The target is a DUF1488 domain-containing protein from Burkholderia: MDAAELQPRVAPDGQSITFVLSSSGRNIDCRVAREVLEQHFWVQPDATETRILRAFADGRGRIVAMAERKMLSHGGERVVLTMDDFSNRR

The starting binder is an antibody Fv: VH: QITLKESGPTLVKPTQTLTLTCSFSGFSLNNVYIELGWIRQPPGKALEWLALIDADDDKYHTTSLKTRLTISKDTSKNQVVLTMTNMDPVDTATYYCARNYLLASVGQFGYDIWGQGTTVTVSS VL: ELVLTQPPSVSAAPGQKVTISCSGSSSNIGRISVSWYQQLPGTAPKLLIYDNSKRPSGIPDRFSGSKSGTSATLGITGLQTGDEADYYCGTWDPSLDVQVFGGGTELTVL

Predicted structure:
């Protein structure tokens, strides 16, 4: 799977960003809710797809770290990040 | 193969408007993972970022020059155009266009492909 | 006044190690990925490091990057005369909604 196939994508309904977390030869499908980017990563509600993708790229370190933490605590093949995952500690 | 080339006048008089064109090949500005920007460098001085434009026609400009800069694109010609009004001798610099490409596996913004630059002198 | 601050120059002998610092703020380096650029004399800049520490294809592993707090560091080991260049850090600043570069660091190999 090359880098182009691993690109983050805005979901068809525009309400989440899908991405792939690679760990020890496994690919884990992940999703982060758009409202997380709006509240924590400087995305306006009317932002374009490219602006959303830039915000994801800029905040990738935090998003991936949270996805890894949630994967370890819940297990499974899919990780879904929501506002609850980011709402603690201002 | 990917190329970027800047074109425009090499000499401009004070108060005139500078128009620079970046002609590119090997990629499309309809790609949501690609942005094209302009960076300048006065002789012997640091890089100064000026502006960028993305696939959705979002535009960003450096704060200090925002009222003097316009950036636009023509995706059918594979061109991006920078216009800078009211040129002054302090605007003498080499002007670069550069591509920023977002890759999922890397999660970064950085200018990975640069043109060779065009030197613009502002003098009477 | 530069948003990102770098030492104006560093020097070392061939084979030695140097580090170049880049100081920013909580609004930029503290939250956003840092990139580094190499500009050889008379040439356009080239991307050297992205996402704080990752290297594009073709960049040798003697170039390294790191970030701690609001500062980033470029490391170069096994210094070669071909490494003489200006080095710039860069990042996005979402509080200003702009790209920013440091003032650059001139590396001399003696």
């Amino acid at each position: 799977m090359d880098a182009a196939e691993l690109q983050p994508r805005v979901a068809p309904d525009g309400q989440s960003i899908t991405f792939v977390l690679s760990s020890s030869g496994r690919n884990i499908d992940c999703r982060v809710a758009r409202e997380v980017l709006e509240q924590h990563f400087w995305v306006q509600p009317d932002a374009t797809e490219t602006r959303i993708l830039r915000a994801f790229a800029d905040g990738r370190g935090r998003i991936v770290a949270m996805a890894e933490r949630k994967m370890l605590s819940h297990g499974g093949e899919r990780v879904v990040l929501t506002m609850d995952d980011f709402s603690n500690r201002r | 193969q990917i190329t970027l080339k800047e074109s425009g006048p090499t000499l401009v008089k004070p108060t005139q408007t500078l128009t620079l064109t970046c002609s590119f090949s090997g990629f499309s500005l309809n790609n949501v993972y690609i942005e094209l920007g302009w960076i300048r460098q006065p002789p012997g001085k640091a890089l100064e970022w000026l502006a960028l434009i993305d696939a959705d026609d979002d535009k960003y400009h450096t704060t200090s020059l925002k009222t003097r800069l316009t950036i636009s694109k023509d995706t059918s010609k594979n061109q991006v155009v920078l216009t800078m009004t009211n040129m002054d001798p302090v605007d003498t610099a080499t002007y670069y266009c550069a591509r920023n490409y977002l890759l999922a596996s890397v999660g970064q913004f950085g200018y990975d492909i640069w043109g060779q630059g065009t030197t613009v002198t502002v003098s009477s | 006044e530069l948003v990102l601050t770098q030492p104006p120059s560093v020097s070392a002998a061939p084979g030695q190690k140097v580090t170049i610092s880049c100081s920013g703020s909580s609004s930029n380096i503290g939250r956003i990925s840092v990139s580094w650029y190499q500009q050889l004399p008379g040439t356009a800049p080239k991307l050297l490091i992205y996402d704080n520490s990752k290297r594009p294809s073709g960049i040798p592993d003697r170039f390294s990057g790191s970030k701690s707090g609001t500062s980033a560091t470029l490391g170069i080991t096994g210094l070669q005369t071909g490494d003489e260049a200006d080095y710039y850090c860069g990042t996005w600043d979402p509080s200003l909604d702009v790209q920013v570069f440091g003032g650059g660091t001139e590396l001399t190999v003696l």

The site is mostly helical. Target Thr48 and Thr50 offer hydrogen bonds, Arg51, Arg54, Asp58 and Arg60 supply charges, and Leu53 and Ala57 form a nonpolar surface near the loop residues Gln7 and Pro8. The heavy chain covers most of this, while the light chain meets target Trp42, Arg51, Asp58 and Arg60.

All structures and outcomes here are computed, with nothing measured at the bench. Residues are numbered sequentially along each chain, and each trial is compared with the baseline, the best design so far.

## Trial 1: Light 92

Light W92N ranks better and becomes the baseline. The tryptophan in CDR-L3 only grazes target Arg54 and Asp58, whereas asparagine hydrogen-bonds to that aspartate. Light Ser95 also settles against target Trp42. A small polar group seems to suit this charged spot better than a bulky ring.

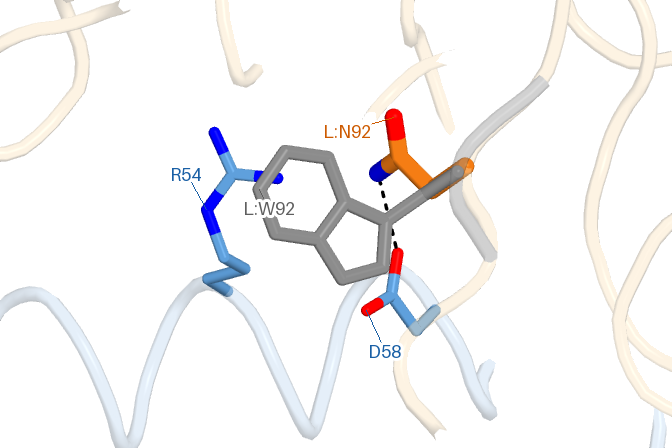
Light W92N beside target Arg54 and Asp58, with the old side chain in gray, the new one in orange and target residues in blue. Here and below, any dashes link polar atoms that lie close in one sampled model; a bond that most other predictions lack is treated as absent in the text.

## Trial 2: Heavy 33

With heavy Y33P, computed binding goes down. The CDR-H1 tyrosine rests against target Gln7 and Leu53 and hydrogen-bonds to the backbone of Pro8. The variant has no reliable pose, but proline cannot supply that bond and may also distort the loop.

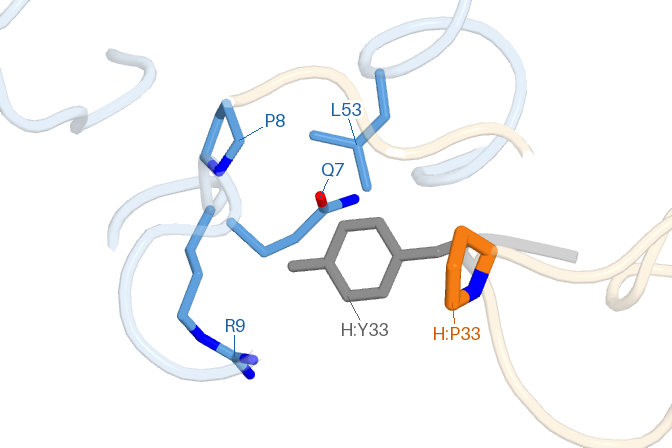
Heavy Y33P with target Gln7, Pro8, Arg9 and Leu53.

## Trial 3: Heavy 52 and 55, light 97

Heavy L52R, heavy A55L and light D97S together rank far lower, and their placement is uncertain. Serine gives up the salt bridge from light Asp97 to target Arg51, arginine brings positive charge near target Arg54, and leucine adds bulk beside target Thr50. Any of these could contribute.

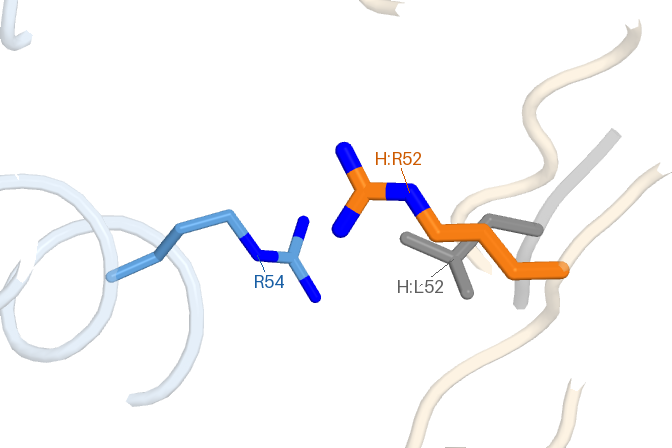
Heavy L52R near target Arg54.

## Trial 4: Light 32

Light I32S leaves computed binding about level, so the baseline stays. Isoleucine in CDR-L1 lies against target Asp58, which serine hardly reaches. That contact appears to be worth little.

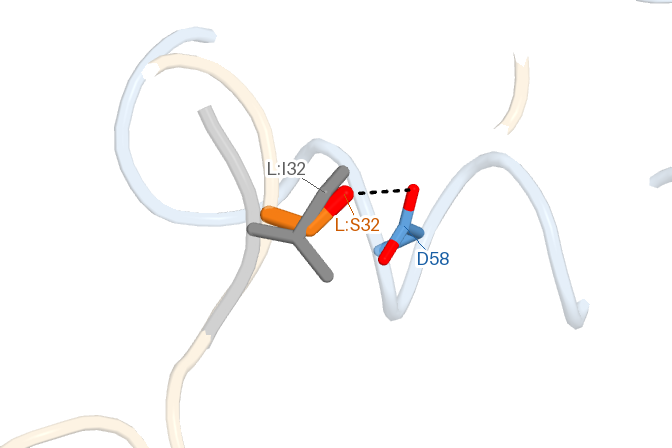
Light I32S next to target Asp58.

## Trial 5: Light 32 and 97

Pairing light I32K with light D97E is computed to be strongly unfavorable. The charges look suitable, with lysine near target Asp58 and glutamate replacing the acid that pairs with target Arg51. The longer side chains may fit poorly, but without a dependable pose the contacts do not explain the loss.

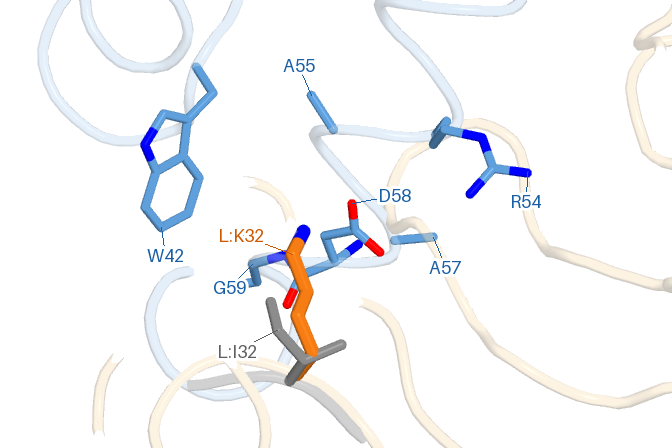
Light I32K laid onto the earlier design's pose, among target residues including Trp42, Arg54 and Asp58.

## Trial 6: Heavy 60 and 104, light 54

Heavy Y60E, heavy A104M and light K54W rank about even with the baseline and are not kept. Glutamate trades the tyrosine's hydrogen bond to target Arg51 for salt bridges with Arg51 and Arg54. Tryptophan removes a positive charge near target Arg60, and methionine, like the alanine, only brushes target Gln7. Better charge matching on paper brings no net gain in this combination.

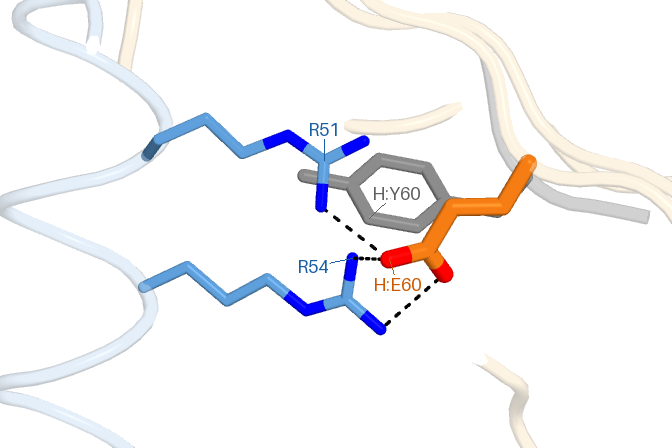
Heavy Y60E with target Arg51 and Arg54.

## Trial 7: Heavy 58 and 109, light 95

The modelled interaction gets weaker with heavy D58W, heavy F109N and light S95I. In the baseline, heavy Asp58 hydrogen-bonds to target Thr48, heavy Phe109 touches target Ala57, and light Ser95 meets target Trp42. Each edit sharply changes polarity at a contact, but the variant cannot be placed reliably and the cause stays open.

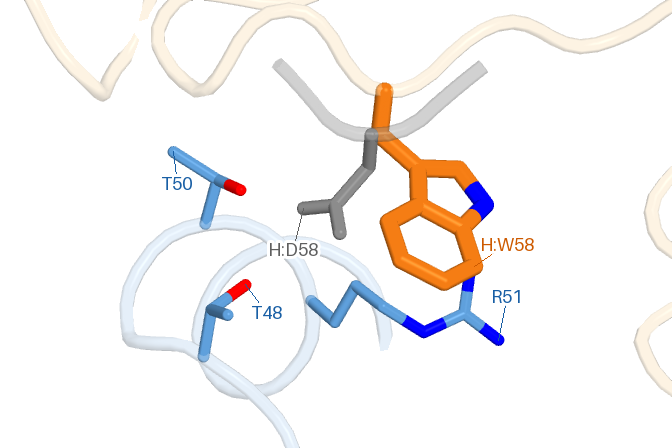
Heavy D58W by target Thr48, Thr50 and Arg51.

## Trial 8: Heavy 103 to 105

Heavy L103I, A104S and S105D rank higher, and all three enter the baseline. In CDR-H3, Leu103 leans on target Gln7, while its isoleucine replacement contacts target Pro8 and Ala57. Heavy Asp105 sits more closely against target Leu6 than serine does, and heavy 104 stays marginal.

Nearby, heavy Tyr101 gains a hydrogen bond to target Gln7, and heavy Gln108 meets target Ala57. The whole loop seems better seated, though no single edit can take the credit.

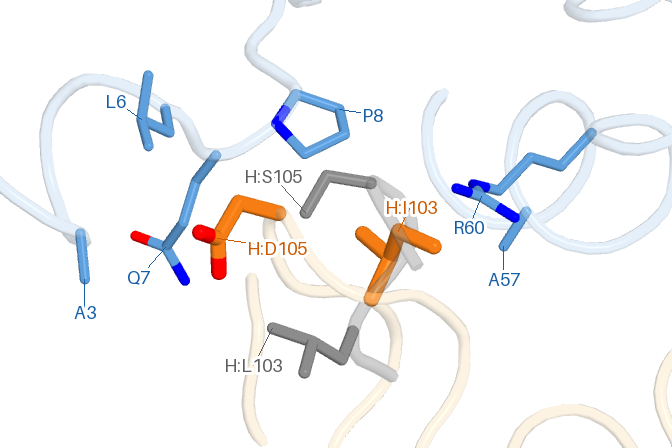
Heavy S105D and L103I with target residues including Leu6, Gln7, Pro8 and Ala57.

## Trial 9: Heavy 58 and 102, light 95

Computed binding drops steeply with heavy D58I, heavy L102V and light S95N, and no trustworthy pose emerges. Heavy Leu102 spans target Leu53, Arg54 and Ala57, a reach that valine may lack. Isoleucine cannot keep the aspartate's hydrogen bond to target Thr48. Light Ser95 only skims target Trp42 in this baseline, but its edit could matter too.

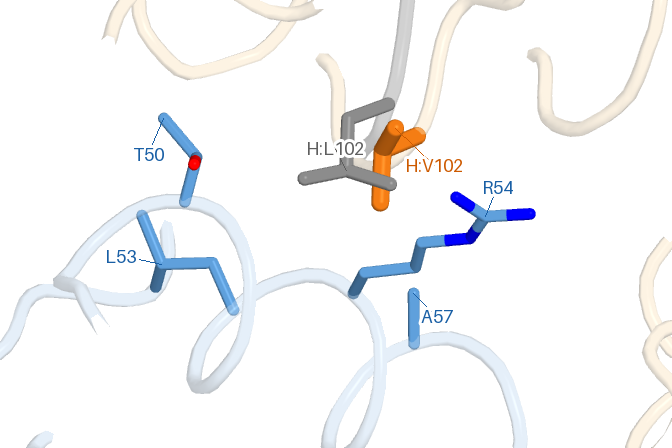
Heavy L102V with target Thr50, Leu53, Arg54 and Ala57.

## Trial 10: Heavy 54, light 32

Heavy D54R with light I32T ranks far worse, leaving the pose unresolved. Heavy Asp54 lies against target Thr50, and arginine would put a long, positive side chain near target Arg51 and Arg54. Since light 32 tolerates serine, the charge reversal is the likelier cause.

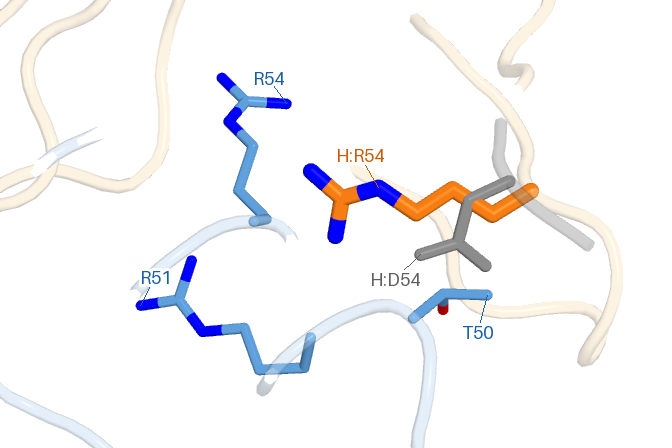
Heavy D54R near target Thr50, Arg51 and Arg54.

## Trial 11: Heavy 56

Heavy D56A alone makes the modelled interaction much weaker. This CDR-H2 aspartate nestles against target Thr48 and Thr50, hydrogen-bonding to the Thr50 side chain and the backbone of Glu49 and Thr50. The arrangement resembles a helix cap, in which a carboxylate satisfies exposed backbone NH groups. Alanine cannot do that job, and the variant finds no convincing placement.

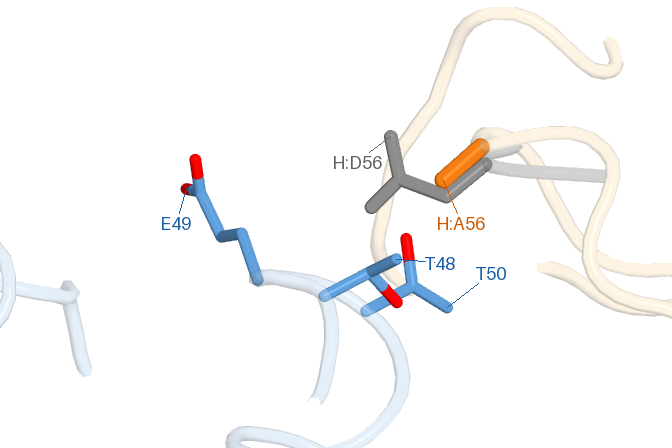
Heavy D56A with target Thr48, Glu49 and Thr50.

## Trial 12: Heavy 108, light 94

Combining heavy Q108D and light P94S is computed to be highly unfavorable. Heavy Gln108 touches target Ala57 and hydrogen-bonds to target Asp58, so aspartate would set one acid against another. Serine replaces a rigid proline that contacts target Trp42 and Asp58. With the pose uncertain, repulsion and a looser loop are both plausible.

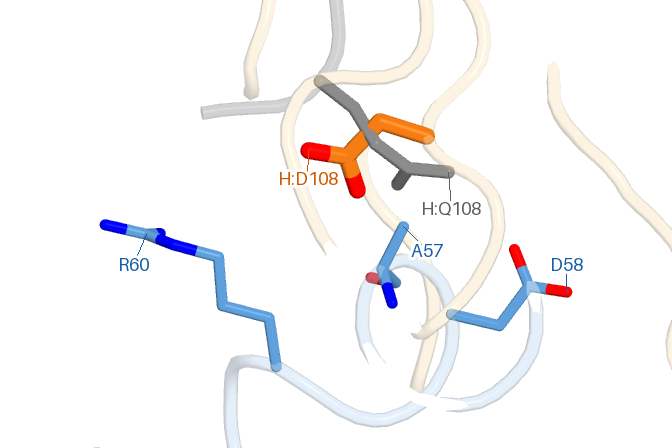
Heavy Q108D laid onto the earlier design's pose, with target Ala57, Asp58 and Arg60.

## Trial 13: Heavy 58

Heavy D58E ranks about the same and is not adopted. Glutamate keeps the hydrogen bond to target Thr48 but loses close packing with Thr48 and Arg51. Heavy Val32 gains a contact with target Thr50 and heavy Asp54 a hydrogen bond to it, perhaps offsetting the loss.

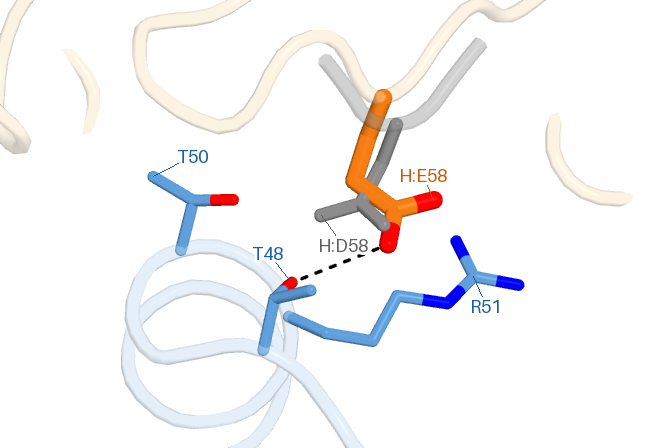
Heavy D58E beside target Thr48, Thr50 and Arg51.

## Trial 14: Heavy 33 and 103, light 94

With heavy Y33E, heavy I103Y and light P94G, computed binding falls sharply. The edits remove the ring beside target Gln7 and Pro8, enlarge the residue against target Pro8 and Ala57, and take away the proline at target Trp42 and Asp58. There is no reliable structure, though the loss fits earlier trials involving heavy 33 and light 94.

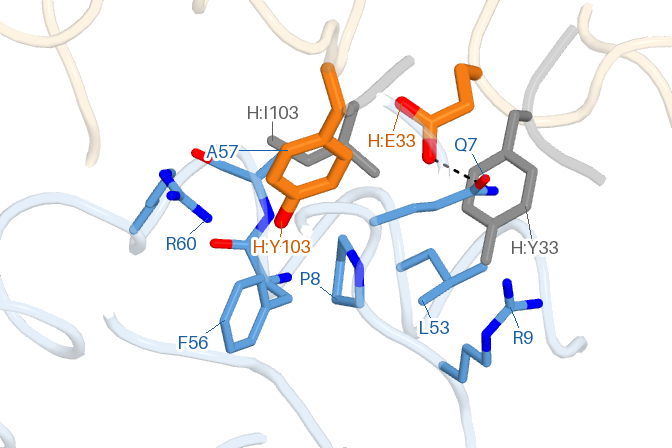
Heavy I103Y and Y33E with target residues including Gln7, Pro8, Leu53 and Ala57.

## Trial 15: Heavy 58 and 109

Heavy D58E together with heavy F109W strengthens the modelled interaction, and both join the baseline. Glutamate keeps the hydrogen bond to target Thr48 and adds a salt bridge to target Arg51. Heavy Val32 gains contacts with target Glu49 and Thr50, and heavy Asp54 hydrogen-bonds to that threonine.

Because D58E alone is neutral, the gain appears to need F109W, by itself or in combination. Neither ring at heavy 109 holds a steady target contact here, so its effect may be indirect.

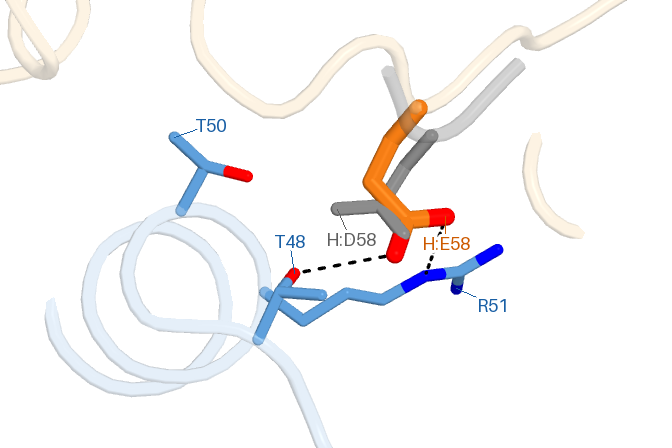
Heavy D58E with target Thr48, Thr50 and Arg51.

## Trial 16: Heavy 58

After heavy E58S, computed binding is essentially unchanged, and the baseline keeps glutamate. Serine loses the salt bridge to target Arg51 and the hydrogen bond to target Thr48, but heavy Asp56 picks up a bond to that threonine. The salt bridge therefore looks dispensable.

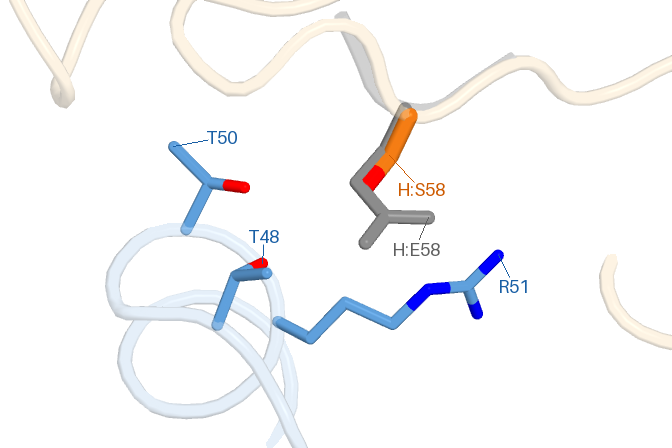
Heavy E58S near target Thr48, Thr50 and Arg51.

## Trial 17: Heavy 54 and 58, light 31

Heavy D54G, heavy E58N and light R31L rank lower. Asparagine gives up the salt bridge but hydrogen-bonds to target Thr48 and Thr50, while light Leu31 and Ile32 close in on target Trp42. However, glycine loses the aspartate's hold on target Thr50, and target Glu49 loses its contact with heavy Val32 and its backbone bond to heavy Asp56. These losses probably outweigh the gains.

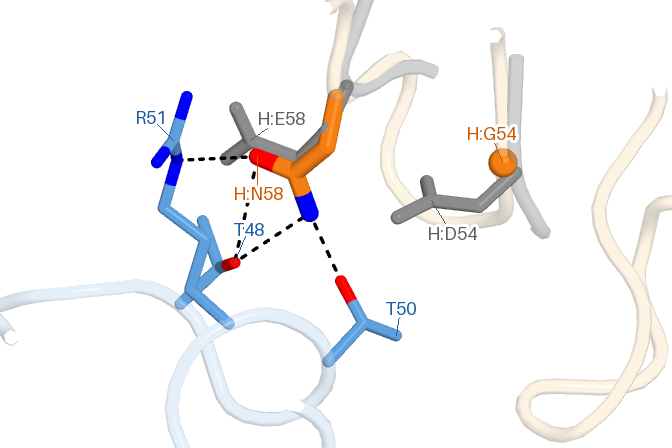
Heavy E58N and D54G with target Thr48, Thr50 and Arg51.

## What the predictions favor

The best design comes from trial 15 and ranks far above the start. It carries light W92N and heavy D58E, L103I, A104S, S105D and F109W.

Its sequence is: VH: QITLKESGPTLVKPTQTLTLTCSFSGFSLNNVYIELGWIRQPPGKALEWLALIDADDEKYHTTSLKTRLTISKDTSKNQVVLTMTNMDPVDTATYYCARNYLISDVGQWGYDIWGQGTTVTVSS VL: ELVLTQPPSVSAAPGQKVTISCSGSSSNIGRISVSWYQQLPGTAPKLLIYDNSKRPSGIPDRFSGSKSGTSATLGITGLQTGDEADYYCGTNDPSLDVQVFGGGTELTVL

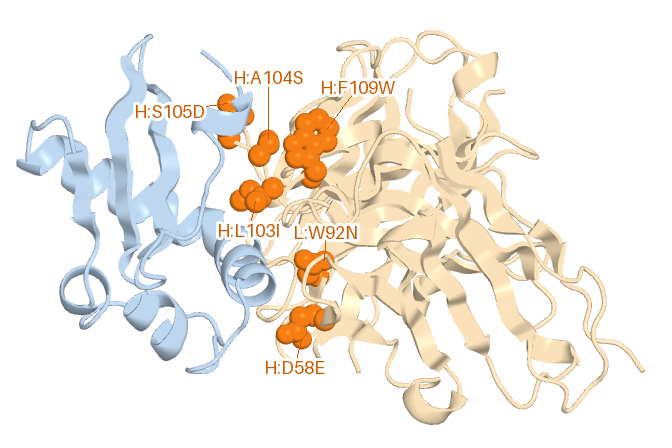
The final complex, with the target in pale blue, the binder in pale orange and side chains that differ from the start as orange spheres.

The clearest preferences come from single edits. The predictions favor aspartate at heavy 56 against the backbone of target Glu49 and Thr50, tyrosine at heavy 33 beside target Gln7 and Pro8, and a small hydrogen-bond donor, asparagine, at light 92 facing target Asp58.

Grouped edits give less direct support to the rest. Nonpolar heavy Leu102 and Ile103 cover the surface around target Pro8, Leu53 and Ala57, with heavy Tyr101 and Gln108 adding hydrogen bonds and heavy Trp109 perhaps supporting the loop. Short acids suit heavy 54, at target Thr50, and light 97, at target Arg51. There is more freedom at heavy 58, which accepts aspartate, glutamate or serine, and at light 32, which accepts serine.

The predictions argue against removing the heavy Asp56 carboxylate or putting proline at heavy 33. More tentatively, they disfavor new positive charges near target Arg51 and Arg54, an acid facing target Asp58, bulky nonpolar residues at heavy 58, and replacing light Pro94. Overall, they reward well-placed hydrogen bonds and close fit more consistently than extra salt bridges.